Designing a minibinder against a DUF6922 domain protein

The target is a DUF6922 domain-containing protein from unclassified Deltaproteobacteria.

Target sequence: MAILMKTIKNRKYAYLVSRGAKGKIVHTYLGPAQHPKVVSLMALQKESGEIPKHLYWLFWDTNPQKIELYAFSKYIIERILELGNAASLKWLQMVFPTKKIIEVLYTSRTLSEKSKIFWKIWFGVK

Starting binder sequence: DEDEKKFKKLKKIMKELMNIKRNSSDKDFPPKKVKKLVKEFKKIAKSLSPFGAFKFAQYFLPLQ

The two are predicted to dock like this:
């Protein structure tokens, strides 16, 4: 899901872009760009190119400031799936596509059985 | 509002799920309880308004 801004007669309007039935893209009107709920939703939409400081506790065996997210994606995903909390899961899903997370879930040799079962249930996969 | 009440429930269920995962061993892991909680979580998430659904996707994961 994402927010799309459309300019109509020099005014900006926000739409929620989501995947509807059978994969069709659906635009749902949210309101003008200045609407407080729209502003709040835009502030919640973030990307990070580095591990946030509040998650450094998960990466005690390395320098988290030097971890590149793309190159170390399997390592990061495995660590969070095994030892993470709700805040780390939120960040993980903001940064990595769900397909990538599921791929790691199926190919990991280091995840515990409880973690594999838990996340398969969570993601709704076999 | 209604979405905020639902968010409180979603956060509570997530906390319980994380507690189960952290406190269970591989042998003691309760898959039926986890399935029930995940089902309830997803049901509540699907009942959110468009604003709530966007906030949910930013906090948890895309709706299935």
């Amino acid at each position: 899901m994402a927010i799309l801004m459309k300019t109509i007669k020099n005014r900006k309007y926000a739409y929620l872009v989501s995947r509807g039935a059978k994969g069709k893209i659906v635009h749902t009107y949210l309101g003008p760009a200045q609407h407080p709920k729209v502003v709040s939703l835009m502030a919640l939409q973030k990307e990070s190119g580095e591990i946030p400081k509040h998650l450094y506790w998960l990466f005690w065996d390395t320098n988290p400031q030097k971890i590149e997210l793309y190159a170390f994606s399997k390592y990061i995903i495995e660590r969070i799936l095994e030892l993470g909390n709700a805040a780390s899961l939120k960040w993980l899903q903001m940064v990595f596509p769900t397909k990538k997370i599921i791929e790691v879930l199926y190919t990991s040799r280091t995840l515990s059985e409880k973690s594999k079962i838990f996340w398969k249930i969570w993601f709704g996969v076999k | 509002d209604e979405d905020e009440k639902k968010f409180k429930k979603l956060k509570k269920i997530m906390k319980e799920l994380m507690n189960i995962k952290r406190n269970s061993s591989d042998k003691d892991f309760p898959p039926k309880k986890v399935k029930k909680l995940v089902k309830e979580f997803k049901k509540i998430a699907k009942s959110l308004s468009p604003f709530g659904a966007f906030k949910f996707a930013q906090y948890f994961l895309p709706l299935q």

The binder has 64 residues and three helices. Helices 1 and 2 and the loop between them gather around target Phe118, Ile121 and Trp122, while binder Lys21 hydrogen-bonds to target Leu81, Glu82, Lys114 and Ser115. Helix 3 lies against another surface, around target Leu30, Lys37, Leu41 and Leu44. All structures here are modelled, and every effect on binding is a computed judgment of the modelled interface, not a measurement.

Each variant edits the binder and is compared with the current lead, initially the starting design.

1. What does Asp1Glu + Arg22Pro + Phe60Leu do? Binder Asp1 forms a salt bridge with target Lys37, Arg22 grazes target Lys114, and the backbone of Phe60 hydrogen-bonds to target Gln93. Result: the variant is predicted to be strongly deleterious. It has no reliable pose from which to read contacts. Proline may disrupt helix 1, though the edits cannot be separated.

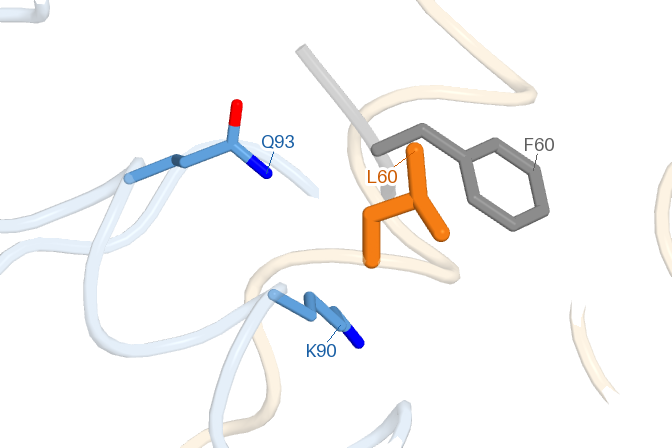
Phe60Leu, laid onto the earlier pose near target Lys90 and Gln93, with the old side chain gray, the new one orange and target residues blue. These views use one predicted model apiece and draw its polar contacts as dashes; the discussion ignores those that don't recur across predictions.

2. How does Lys21Gly + Phe29Glu + Phe41Met fare? Besides making its hydrogen bonds, binder Lys21 rests on target Phe118 and Trp119. Phe29 touches target Lys114, Ile117 and Phe118, and Phe41 meets target Trp122. Result: the calculation heavily disfavors it. Again the pose is uncertain. Removing one side chain and charging another probably strips cover from the target's aromatic patch.

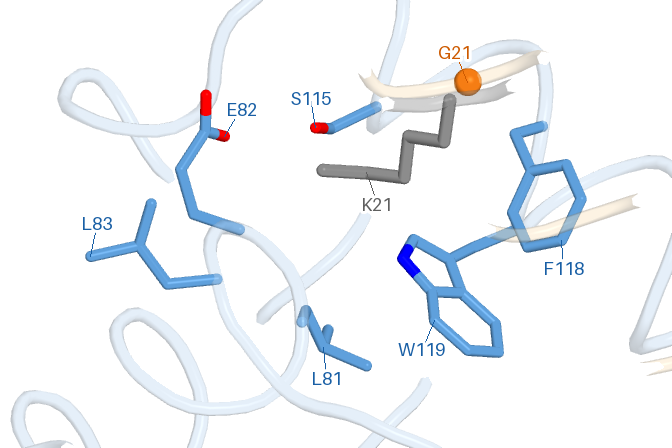
Lys21Gly near target Leu81, Glu82, Ser115, Phe118 and Trp119.

3. What follows from Phe54Ile + Lys55Asp + Gln58Met in helix 3? Binder Phe54 contacts the target's first residues, Leu16 and Leu41. Lys55 leans on target Leu44, which Gln58 only skims. Result: the predicted effect is positive, and all three edits enter the current lead. In a shifted pose, Ile54 meets target Leu30 and Lys37, Asp55 forms a salt bridge with that lysine, and Met58 lies across target Ser40, Leu41 and Leu44. Nonpolar chains on leucines and an acid beside a lysine plausibly suit this surface.

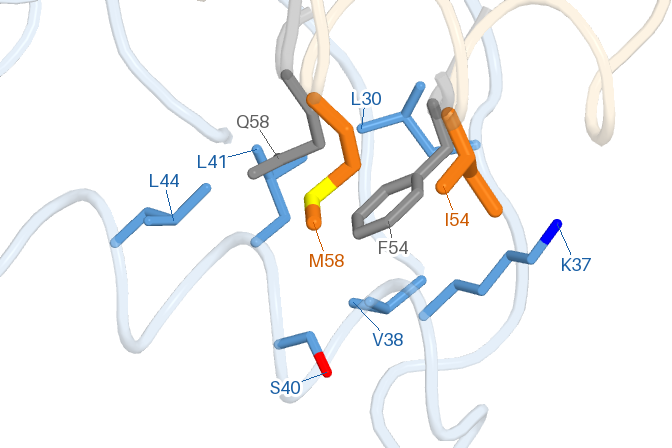
Gln58Met and Phe54Ile, with the old binder laid onto the new pose, near target Leu30, Lys37, Leu41 and Leu44.

4. What about Lys35Phe + Ala53Ile + Leu63Glu? Binder Lys35 rests on target Ile121, Ala53 brushes the target strand from Thr28 to Leu30, and Leu63 touches target Trp122. Result: the variant is predicted to be neutral and is not kept. Phe35 retains the Ile121 contact, Ile53 stays peripheral, and Glu63 finds no lasting partner. Binder Met58 loses some packing, but these positions seem tolerant.

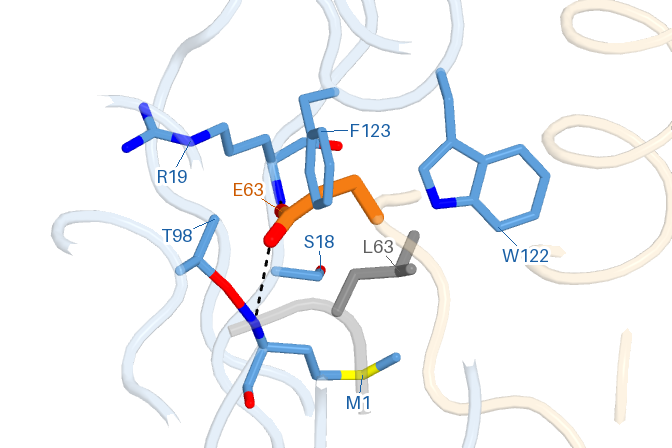
Leu63Glu, with the old binder laid onto the new pose, near target Arg19, Trp122 and Phe123.

5. How does the interface respond to Met14Ala + Tyr59Arg + Phe60Lys? Binder Met14 sits against target Ala86 and Trp122, while Tyr59 and Phe60 lightly touch target Lys90. Result: the predicted effect is strongly negative. The pose moves, Ala14 falls out of contact, Lys60 meets target Gln93, and Arg59 brings positive charge close to target Lys90. Lost packing and repulsion may both contribute.

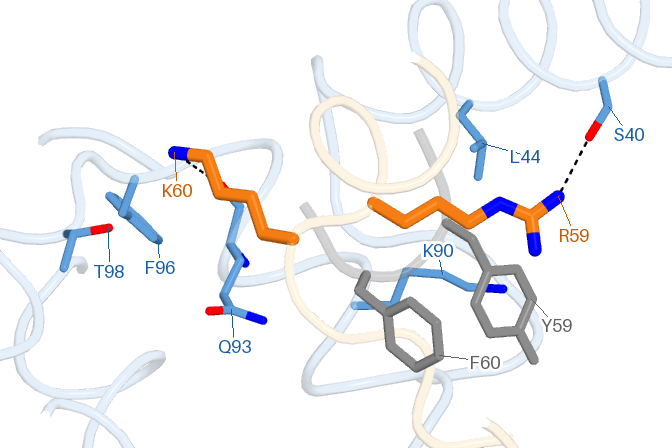
Phe60Lys and Tyr59Arg, with the old binder laid onto the new pose, near target Lys90 and Gln93.

6. What comes of Met18Trp + Lys21His + Phe60Trp? Binder Met18 contacts target Asn85, Ala86 and Phe118, Lys21 hydrogen-bonds to the backbone of target Leu81 and Glu82, and Phe60 skims target Gln93. Result: the calculation disfavors this variant. Trp18 reaches target Leu89 and Trp119 but leaves Phe118, His21 gives up the Glu82 bond, and Trp60 moves to target Trp122. The larger rings may force the accompanying pose shift, which costs some helix 3 contacts.

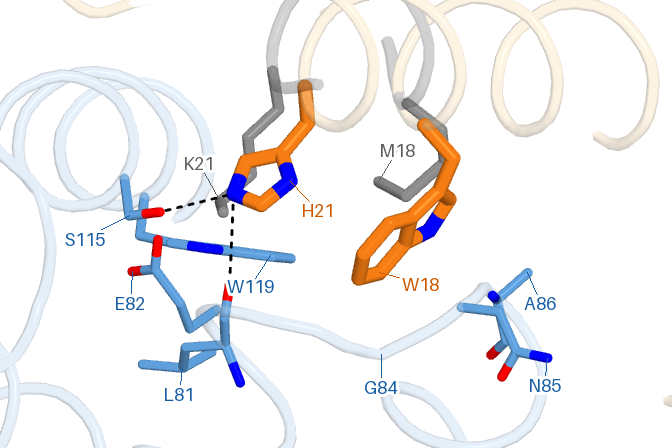
Lys21His and Met18Trp near target Leu81, Glu82, Asn85, Ala86 and Trp119.

7. What happens with Ala53Arg + Leu63Arg? Binder Ala53 lies at the edge of the target strand around Thr28, and Leu63 contacts target Trp122. Result: the predicted effect is negligible, so the current lead stands. Arg53 hardly engages the target, while Arg63 hydrogen-bonds to the backbone of target Met1 and Met94. The pose shifts, and gains and losses along helix 3 appear to cancel.

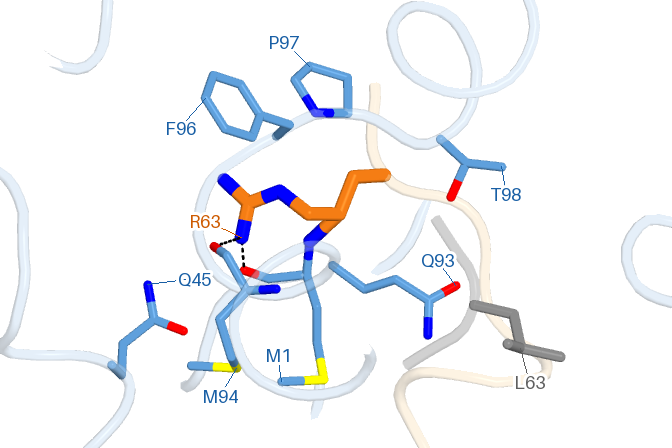
Leu63Arg, with the old binder laid onto the new pose, near target Met1, Gln93 and Met94.

8. What is the effect of Arg22Trp + Ser24Trp + Gln64Trp? Binder Arg22 grazes target Lys114, Ser24 hydrogen-bonds to it through its own backbone, and Gln64 contacts target Met1 and Thr98. Result: the variant is predicted to be highly deleterious. Trp22 gains target Leu83 and Gly84 and Trp24 keeps the backbone bond, but Trp64 only brushes target Arg19. Binder Asp26 also loses target Glu113 and Lys114. Bulk may unsettle the loop after helix 1, although no single cause is established.

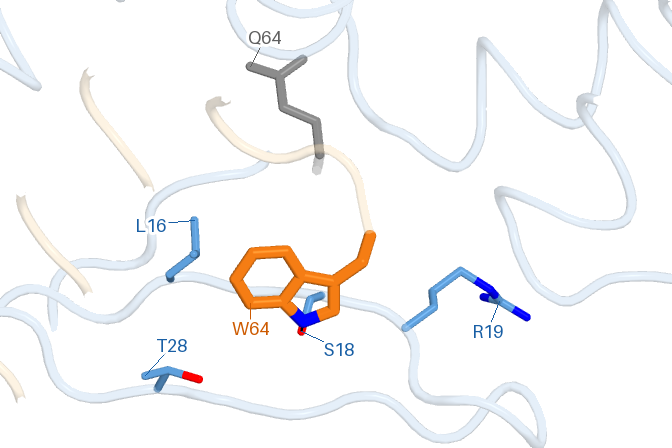
Gln64Trp, with the old binder laid onto the new pose, near target Leu16, Ser18 and Arg19.

9. Where does Phe51Glu + Leu61Gly leave the design? Binder Phe51 now only skims target Lys37, while Leu61 rests on target Lys90, Gln93 and Met94. Result: the calculation favors the pair, which joins the current lead. Glu51 forms a salt bridge with target Lys37. Gly61 makes little contact, but binder Pro62 gains target Met94 and Gln64 reaches target Phe123. Charge pairing and a more flexible tail could each help.

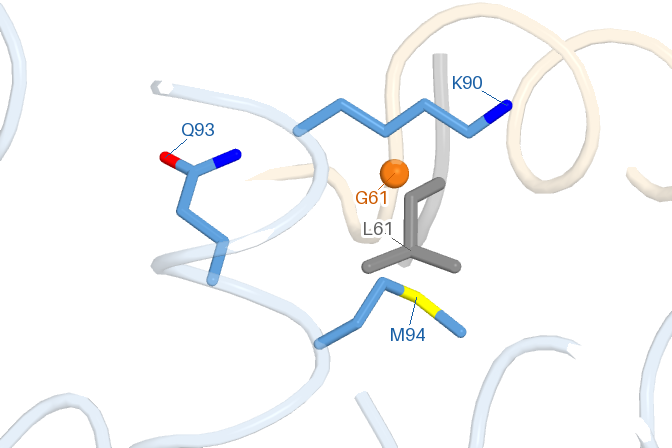
Leu61Gly near target Lys90, Gln93 and Met94.

10. What does Lys21Met + Ser25Asp + Pro31Ala bring? Binder Lys21 hydrogen-bonds to target Leu81, Glu82 and Ser115. Ser25 is on the fringe of target Lys114, and Pro31 on that of target Ile117 and Ile121. Result: the variant is predicted to be neutral and is set aside. Met21 loses those bonds but still lies on target Ser115 and Phe118, while Asp25 and Ala31 remain marginal. Packing at position 21 may matter more than charge.

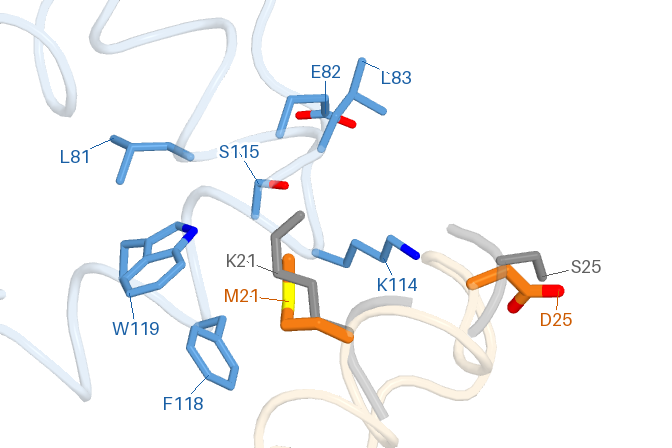
Lys21Met and Ser25Asp near target Glu82, Lys114, Ser115 and Phe118.

11. How is Lys42Ile + Leu63Val + Gln64Asn received? Binder Lys42 hydrogen-bonds to the backbone of target Trp122, Leu63 has no stable partner, and Gln64 contacts target Gln93, Thr98, Trp122 and Phe123. Result: the calculation shows no real preference, leaving the current lead in place. Ile42 loses contact, Val63 brushes target Ser18, and Asn64 pairs backbone to backbone with target Arg19. The Lys42 bond looks dispensable, and the tail seems able to settle in several ways.

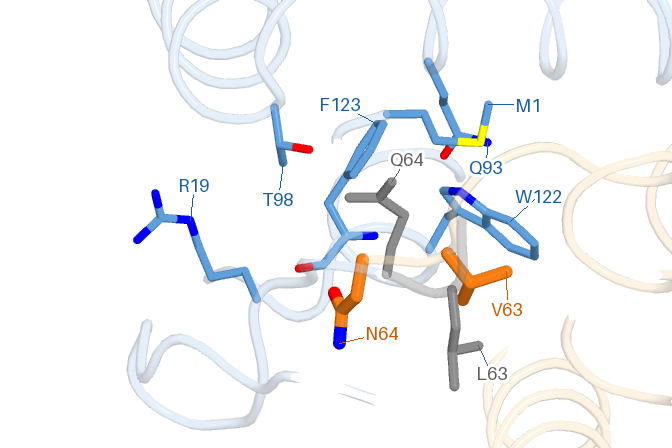
Gln64Asn and Leu63Val near target Arg19, Gln93, Thr98 and Phe123.

12. What changes with Leu17Pro + Phe29Trp + Lys42Gln? Binder Leu17 lies against target Phe118 and Trp122, Phe29 against target Lys114, Ile117 and Phe118, and Lys42 bonds to the target Trp122 backbone. Result: the predicted effect is large and negative. All three replacements keep their partners, so their contacts do not explain it, though binder Asp26 detaches from the target. Proline, which lacks the backbone NH that a helix needs, may strain helix 1.

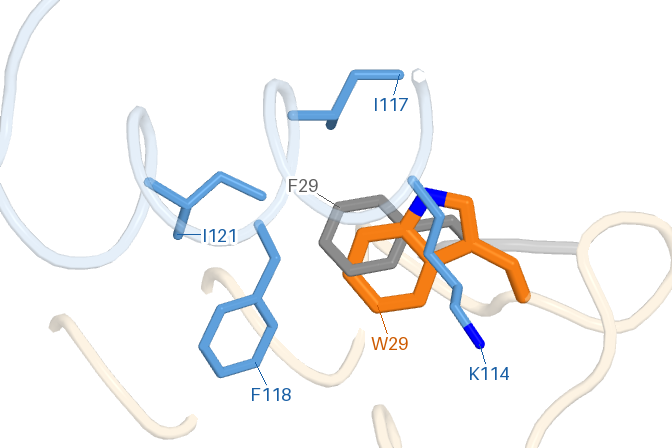
Phe29Trp near target Lys114, Ile117, Phe118 and Ile121.

13. How does Lys21Arg + Phe41Arg + Met58Ser compare? Binder Lys21 bonds to target Leu81, Glu82 and Ser115, Phe41 touches target Trp122, and Met58 covers target Ser40, Leu41 and Leu44. Result: the variant is predicted to be deleterious. Arg21 adds a bond to the target Gly84 backbone but leaves Ser115, Arg41 stays on target Trp122, and Ser58 keeps only a backbone bond to target Lys90. Uncovered leucines and a charge beside the tryptophan are plausible costs.

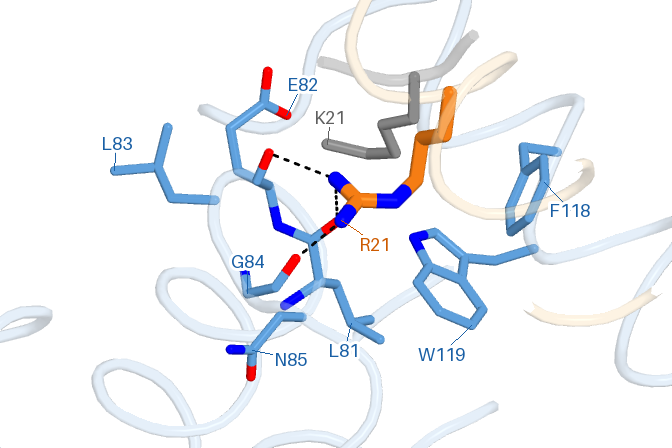
Lys21Arg near target Leu81, Glu82, Gly84, Phe118 and Trp119.

14. What does the calculation make of Phe29Leu + Ala53Ser + Ala57Ile? Binder Phe29 contacts target Lys114, Ile117 and Phe118, Ala53 has no persistent contact, and Ala57 touches target Leu41. Result: the variant is predicted to be beneficial and becomes the current lead. Leu29 keeps the same partners, Ser53 stays peripheral, and Ile57 extends to target Met1, Leu16 and Leu30. Binder Pro50 and Ile54 also gain packing. Ile57 probably fills a nonpolar hollow, although its share is not isolated.

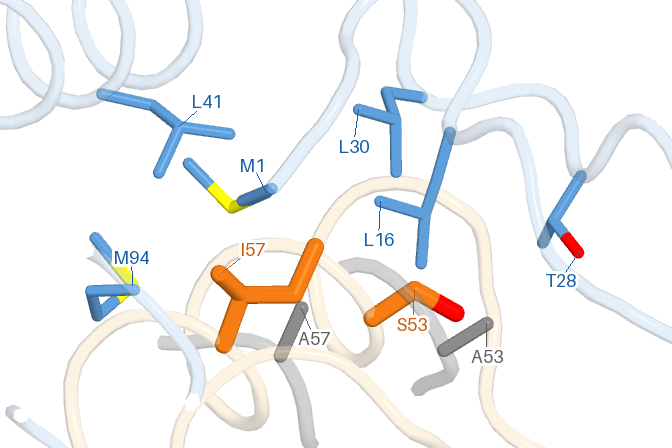
Ala57Ile and Ala53Ser near target Met1, Leu16, Leu30 and Leu41.

15. What follows Lys21Tyr + Val34Ala + Lys35Ile? Binder Lys21 bonds to target Leu81, Glu82 and Ser115, Val34 touches target Phe118 and Ile121, and Lys35 also meets target Ile121. Result: the predicted effect is essentially nil, and the edits are dropped. Tyr21 reproduces those bonds, presumably helped by its hydroxyl. Ala34 loses target Ile121, but Ile35 holds it and binder Pro31 joins in. Binder Ser24 and Asp26 release target Lys114, so those loop bonds appear nonessential.

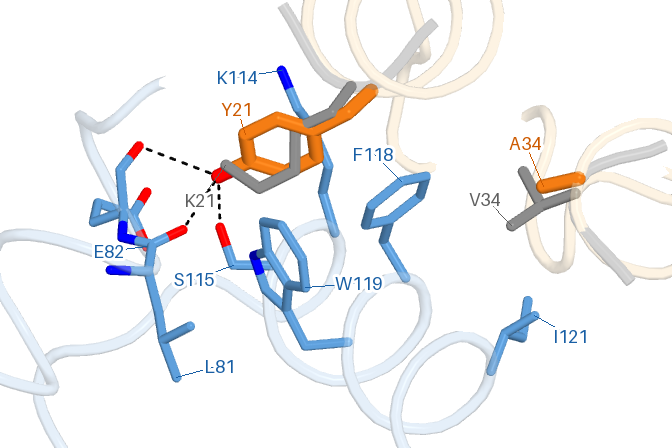
Lys21Tyr and Val34Ala near target Leu81, Glu82, Ser115, Phe118 and Ile121.

16. What about Pro31Asp + Phe41Trp + Leu63Phe? Binder Pro31 skims target Ile117 and Ile121, Phe41 rests on target Trp122, and Leu63 grazes target Leu16 and Ser18. Result: the variant is predicted to be neutral, and the current lead is retained. Asp31 remains marginal, Trp41 stays on target Trp122, and Phe63 settles against target Leu16 and Thr28. Either aromatic ring seems to serve at position 41.

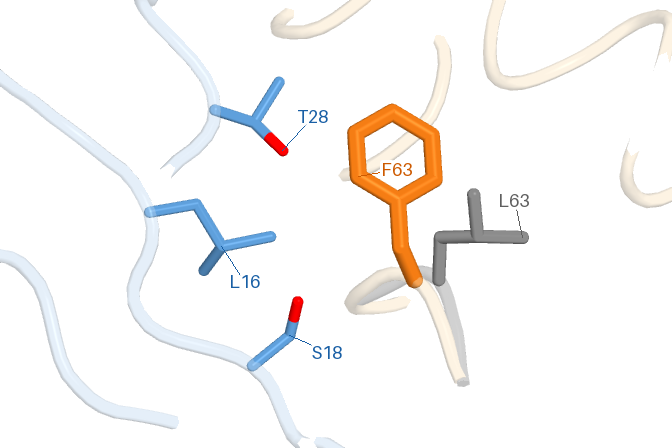
Leu63Phe near target Leu16, Ser18 and Thr28.

17. What does Leu17Ser + Ile54Thr + Leu63Phe do? Binder Leu17 contacts target Phe118 and Trp122, Ile54 sits among target Leu30, Lys37, Val38 and Leu41, and Leu63 lightly touches target Leu16. Result: the calculation strongly disfavors it. Ser17 loses target Trp122, Thr54 disengages, binder Pro50 leaves the target, and Phe63 moves to target Trp122. Since Leu63Phe appeared in a neutral variant, the small polar residues on nonpolar patches are the likelier causes.

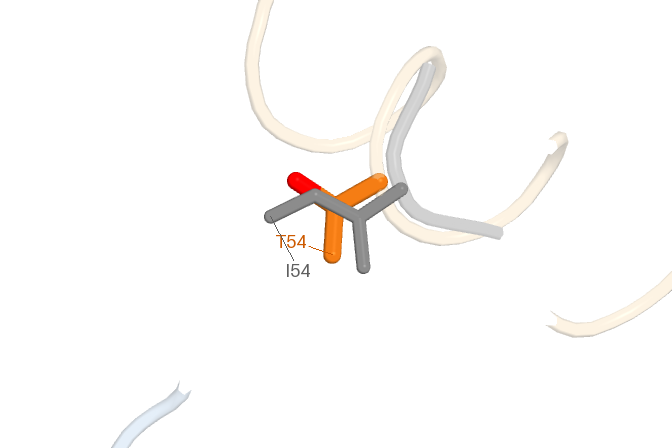
Ile54Thr, with the old binder laid onto the new pose and no target residue close enough to draw.

The best design is variant 14, which carries Phe29Leu + Phe51Glu + Ala53Ser + Phe54Ile + Lys55Asp + Ala57Ile + Gln58Met + Leu61Gly. The calculation strongly favors it over the start and models its interface confidently.

Final binder sequence: DEDEKKFKKLKKIMKELMNIKRNSSDKDLPPKKVKKLVKEFKKIAKSLSPEGSIDFIMYFGPLQ

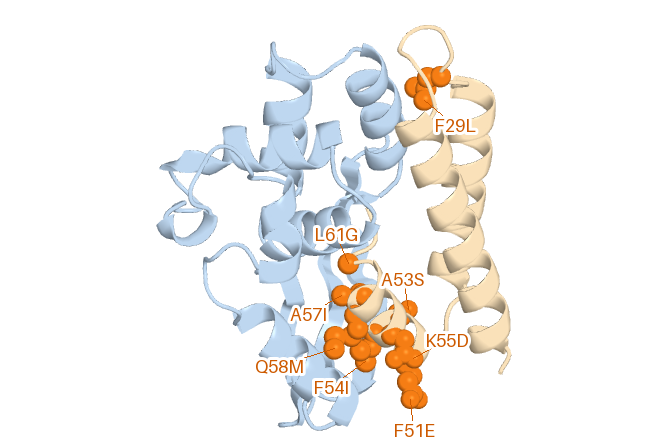
The final complex, with the target pale blue, the binder pale orange and side chains that differ from the start as orange spheres.

The predictions favor a binder that covers two nonpolar patches, though grouped edits make each position's role an inference. Around target Phe118, Ile121 and Trp122, they favor hydrophobic residues at binder Met14, Leu17, Met18, Leu29 and Val38, and an aromatic ring at 41. Binder position 21 appears to need a long side chain reaching target Ser115 and Phe118, such as lysine, methionine or tyrosine.

Around target Leu16, Leu30, Leu41 and Leu44, they favor the aliphatic binder residues Ile54, Ile57 and Met58, with Glu51 and Asp55 pairing with target Lys37. Glycine at binder position 61 accompanies a predicted gain, while 31, 35, 53 and 63 tolerate varied side chains.

The predictions argue against proline within helix 1, small or charged replacements on either nonpolar patch, positive charge near target Lys90, and clustered tryptophans at the end of helix 1.